# Side-chain replacements in a minibinder for a MarR-type protein

The target is an HTH marR-type domain-containing protein from Bacillales.

Target sequence: MLNTYIKECLYFTANRLSRVITKMAEDEFAASGLSPTYAYLLMAVYEKEGISQKELGEILHLQPSTVTRLVEKLAVKGLVYNRVEGRMSLIYTTDKGKALEKVIHECWMNLRSRYGAILGHAEGDELSLRLYEVSDQLENKD

Starting minibinder, the first template: QYEFYIYLNGRLYPFELDEDDDEEYEFIMRMLRRYLERGTPEEQAAIQAAIDEIRRRHAARRRQ

All structures and effects on binding described here are computed predictions, not measurements.

## The binder's first helix and its strands

Problem. What does the replacement Y35F do in the binder's first helix?

Solution. The predicted effect is strongly positive, and this design becomes the template. Y35 only grazes target D27 and A30, and F35 grazes A30 alone. Losing the hydroxyl may suit the nonpolar A30, but such faint contacts do not explain so large a gain.

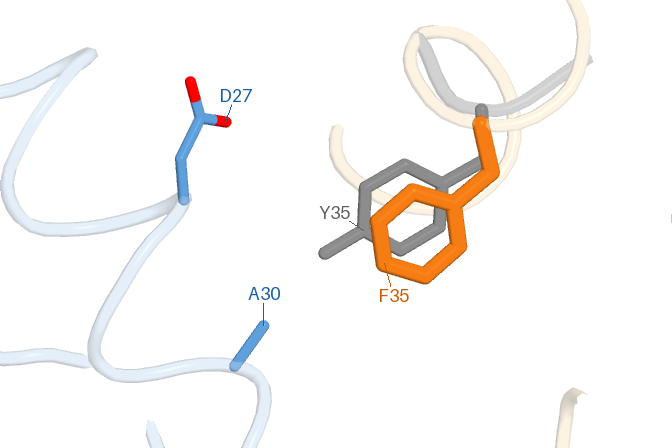
Y35F beside target D27 and A30, with the old side chain gray, the new one orange and target residues blue. Dashes in these pictures mark polar contacts in a single prediction; the text follows the consensus of the predictions, so the two can differ.

Problem. How does E3P fare in the binder's first strand?

Solution. It is predicted to be tolerated, with no real gain, so the template stands. Neither glutamate nor proline keeps a lasting contact with the target here.

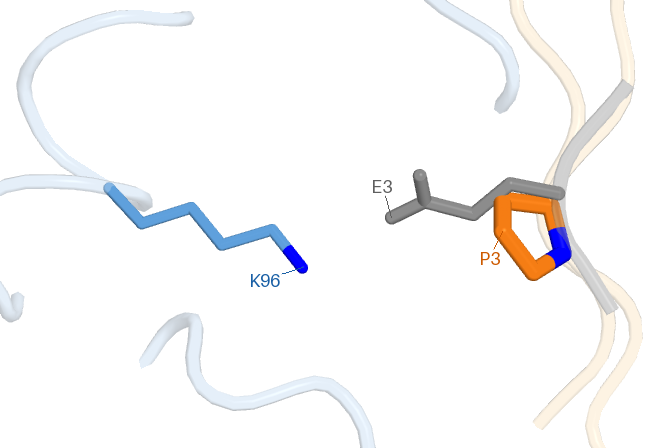
E3P, shown with target K96.

Problem. What follows from E16P in the binder's second strand?

Solution. The replacement is predicted to be severely damaging and is dropped. E16 forms a backbone hydrogen bond with target K77 and a salt bridge with target K96, whereas the proline design has no reliable placement on the target. Proline lacks both a charge and a backbone NH and can distort a strand, any of which could be responsible.

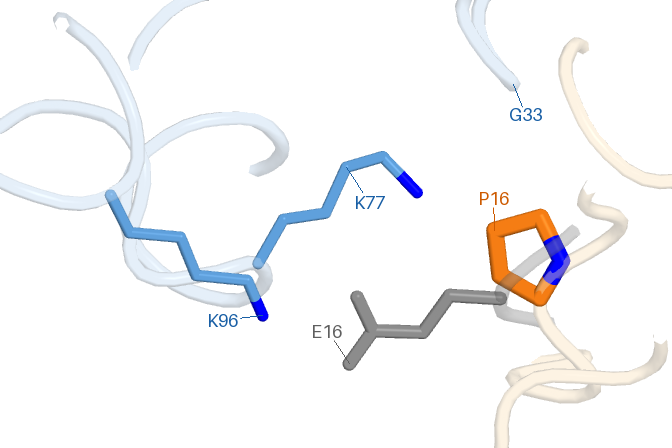
E16P near target G33, K77 and K96.

Problem. How does P14Y, in the same strand, compare with the template?

Solution. The predicted effect is neutral, and P14 stays. Proline lightly brushes target A30, A31, S32 and G33, while tyrosine brushes only G33. Elsewhere, binder R34 and R38 gain contacts with target D27, and binder F35 with target A30. Binder F27 loses target A30, and binder M31 loses target E26 and D27. These shifts may cancel out.

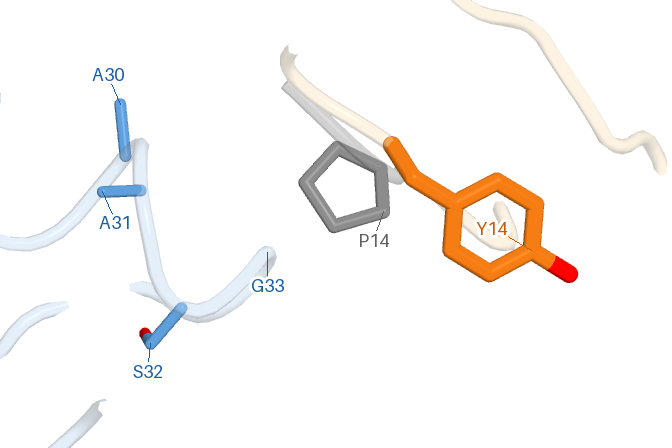
P14Y beside target A30, A31, S32 and G33.

## Along the face of the first helix

Problem. What happens with F27P in the binder's first helix?

Solution. This design underperforms badly in silico and is set aside. F27 lies against target E26, A30, L34 and S35, where a helix gives way to a loop. With proline, no convincing complex is predicted. The ring's broad packing surface is gone, and proline probably disrupts the binder's helix too.

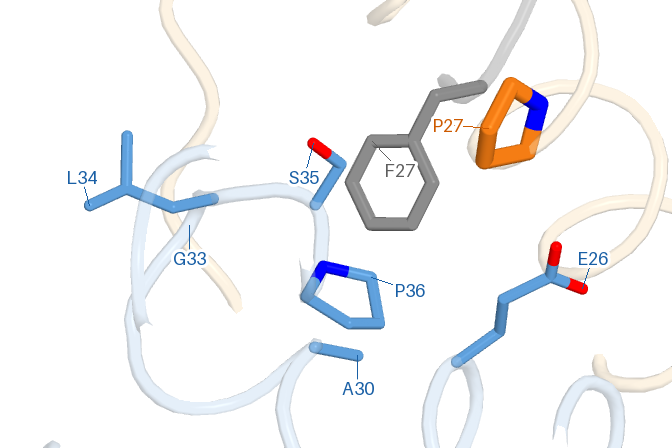
F27P with target E26, A30, G33, L34, S35 and P36.

Problem. What comes of shortening a side chain in this helix with E24D?

Solution. Predicted binding is essentially unchanged, and the template keeps E24. Both acids form a salt bridge with target K77, whose long, flexible side chain can presumably meet either.

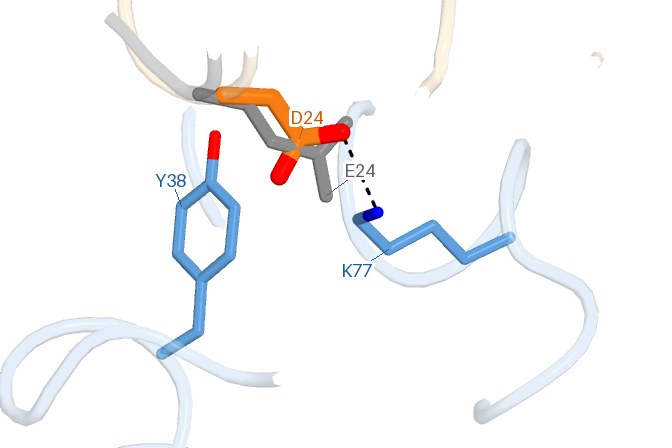
E24D near target Y38 and K77.

Problem. How does M31V, further along the helix, affect the complex?

Solution. It is predicted to stabilize the complex and joins Y35F in the template. M31 packs against target E26, D27 and A30, and valine keeps E26 and A30. Binder R34 now packs against D27, binder R11 forms a salt bridge with target E28, and binder P14 meets target A31, although binder F15 loses target G33. A compact hydrophobic group may fill this spot while letting its neighbors settle closer.

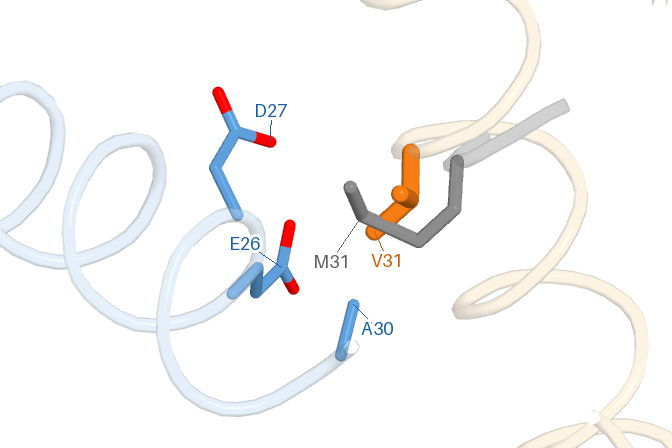
M31V against target E26, D27 and A30.

Problem. What is the effect of E23M near the start of the helix?

Solution. The replacement is predicted to be tolerated but brings no advantage, so it is not kept. In this template E23 forms a salt bridge with target K73, whereas methionine only skims target T37, R69 and L70. Binder D21 also loses its bridge to K73, and binder R11 its packing on target A31. A new backbone hydrogen bond from binder D20 to K73, and packing of binder F27 on target P36, may compensate.

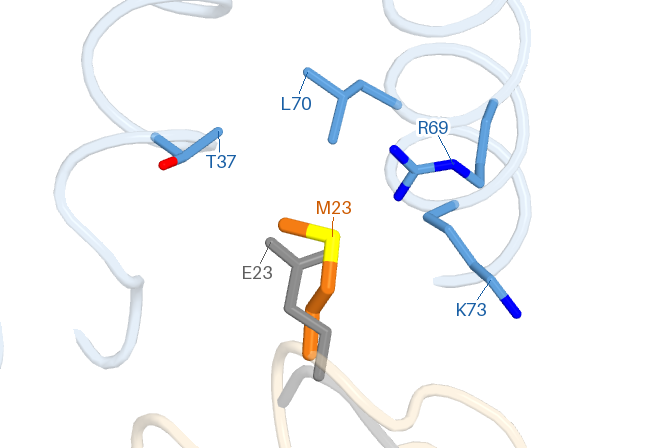
E23M among target T37, R69, L70 and K73.

Problem. What does trimming binder position 31 further, with V31A, do?

Solution. The predicted effect is strongly negative, and valine stays. V31 rests on target E26 and A30, but alanine holds no consistent contact. Binder D21 loses its salt bridge with target K73, and binder F35 its packing on target D27. With valine ahead of both methionine and alanine, the site seems to favor a side chain that is compact yet large enough to reach the target.

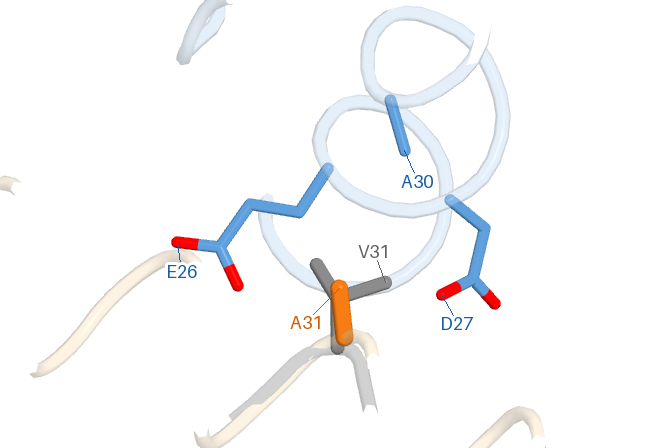
V31A opposite target E26, D27 and A30.

## The first strand, the second helix and a loop

Problem. How does Y5S in the binder's first strand fare?

Solution. It outperforms the template in silico and is carried forward with Y35F and M31V. Neither tyrosine nor serine stays in touch with the target. Binder F15 regains target G33, while binder R11 loses target A31 and binder D21 its bridge to target K73. The contacts offer no clear explanation, and the effect may be indirect.

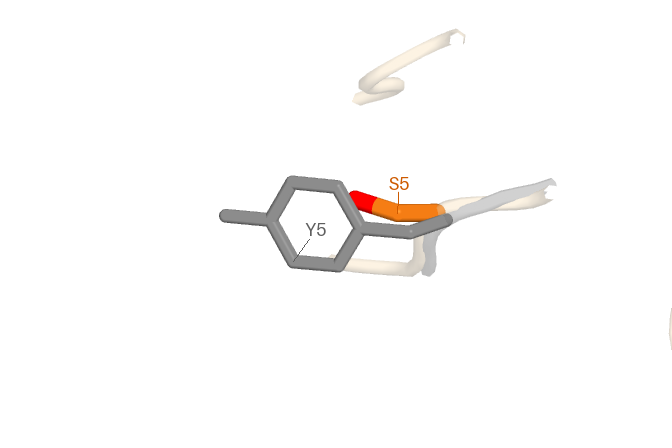
Y5S, with no target residue near enough to draw.

Problem. What does A45R change in the binder's second helix?

Solution. The design performs on a par with the template in silico, and A45 remains. Neither side chain engages the target steadily, so the added charge apparently finds no partner there.

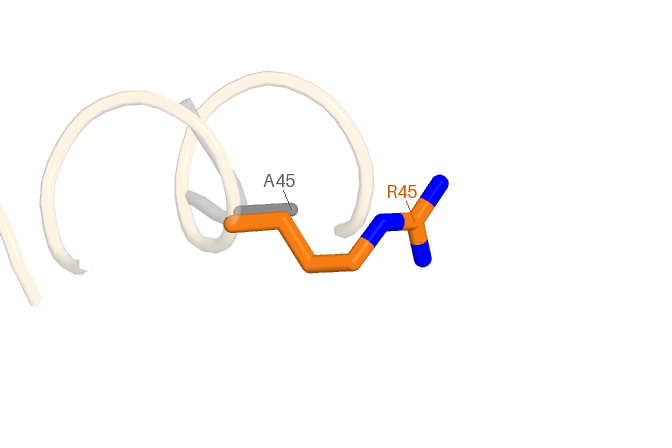
A45R, with no target residue close enough to show.

Problem. What results from D18E in the loop before the binder's first helix?

Solution. The predicted effect is negligible, leaving the template as it is. D18 just grazes target V76 and K77. The longer glutamate packs against V76, and binder D21 regains its salt bridge with target K73. Added contacts do not necessarily improve the prediction.

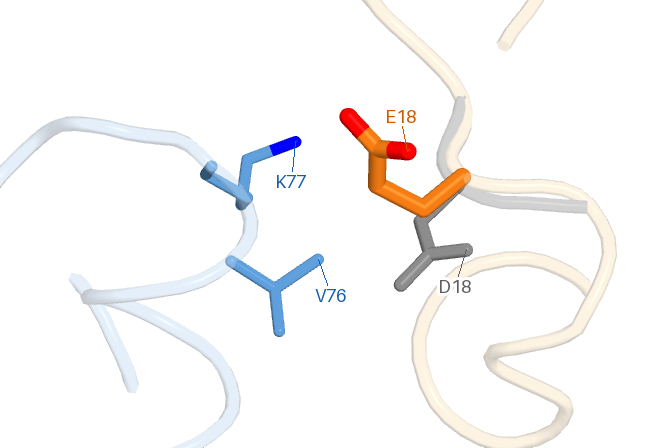
D18E beside target V76 and K77.

## The first helix opposite target E26

Problem. How does adding a hydroxyl to the binder with F27Y play out?

Solution. The replacement is predicted to destabilize the complex and is not adopted. Tyrosine keeps the packing on target E26, L34 and S35 and adds a hydrogen bond to the L34 backbone, but loses target A30. Binder D18 and D21 gain salt bridges with target K73. Meanwhile binder F15 loses target G33, binder E16 its bridge to target K96, and binder D21 its hydrogen bond to target Y38. Accommodating the hydroxyl may shift the ring and, with it, the wider interface.

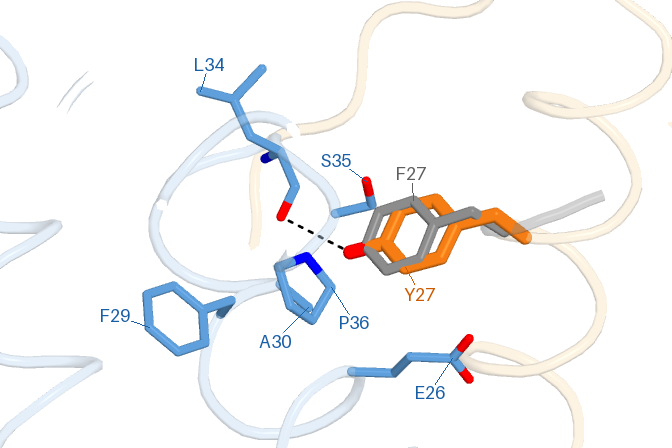
F27Y with target E26, F29, A30, L34, S35 and P36.

Problem. What does R30F, about a turn along the binder's helix, do?

Solution. It is predicted to be highly damaging, so R30 stays. Arginine forms a salt bridge with target E26, and the phenylalanine design cannot be placed with confidence. An uncharged ring is probably a poor partner for this acidic stretch.

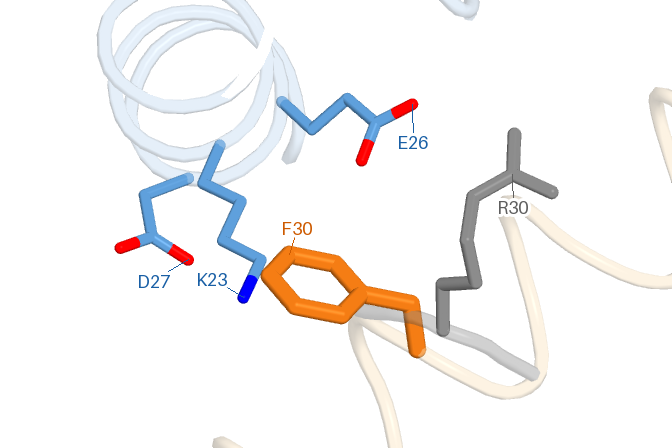
R30F near target K23, E26 and D27.

Problem. What happens when R30D reverses the charge at that binder position?

Solution. The design underperforms by a wide margin in silico and is discarded. The salt bridge with target E26 gives way to two negative charges close together. Binder D18, D21 and E24 gain bridges to target K73, but the links from binder F15, E16 and D21 to target G33, K96 and Y38, respectively, disappear. Together with R30F, this suggests that the position needs a positive charge.

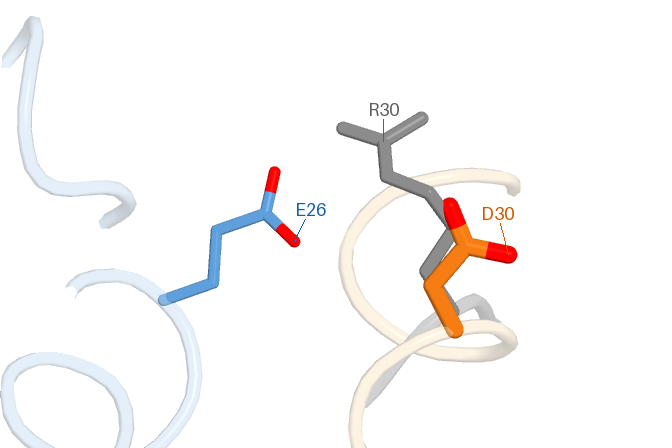
R30D facing target E26.

Problem. How does F27E in the same helix compare with the template?

Solution. It is predicted to destabilize the complex greatly, and F27 is retained. Glutamate still touches target E26 and S35, but gives up target A30 and L34 and brings a like charge near E26. Binder D18 and D21 gain bridges to target K73, while binder F15 loses target G33 and binder E16 loses its bonds to target K77 and K96. Since proline, tyrosine and glutamate all fall short, a large, wholly nonpolar side chain appears to fit best.

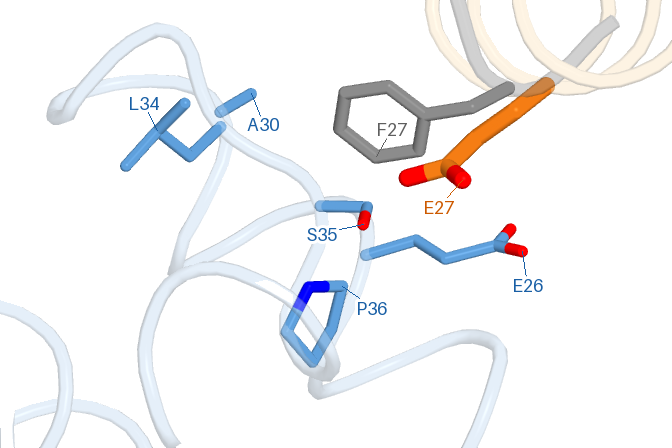
F27E with target E26, A30, L34, S35 and P36.

## The resulting complex

The best design combines Y5S+M31V+Y35F. It far outperforms the starting minibinder in silico, and its interface is predicted with confidence.

Final sequence: QYEFSIYLNGRLYPFELDEDDDEEYEFIMRVLRRFLERGTPEEQAAIQAAIDEIRRRHAARRRQ

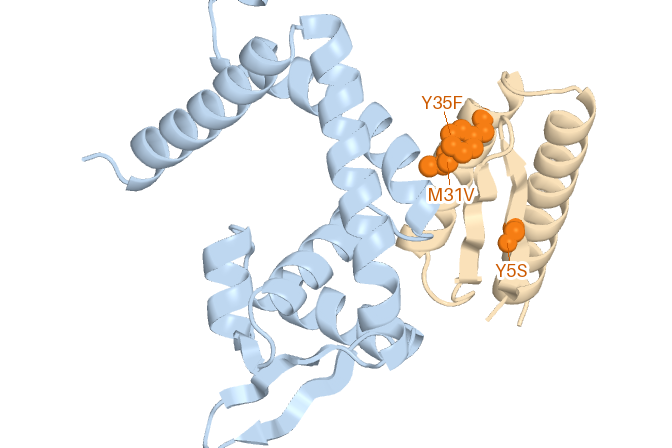
The whole final complex, with the target pale blue, the binder pale orange and side chains that differ from the start as orange spheres.

## What this target wants from a binder

The predictions favor nonpolar packing around target A30 and the adjoining loop. At binder position 27 this means phenylalanine, and at 31 valine in preference to methionine or alanine. Phenylalanine is also favored over tyrosine at binder position 35, as is serine over tyrosine at 5, though the contacts explain neither preference. Binder Y13 and F15 cover target A30 as well, but no replacement tests them.

Complementary charges surround this patch. Binder R30 pairs with target E26, and the untested R11, R34 and R38 pair with acids in the target's E26–E28 stretch. Binder E16 holds target K77 and K96, and either acid at binder position 24 reaches K77. Binder E23 pairs with target R69 in the final model, though methionine is tolerated there.

The predictions argue against proline at binder positions 16 and 27, a hydroxyl on the ring at 27, the loss of arginine at 30, and acidic side chains facing target E26.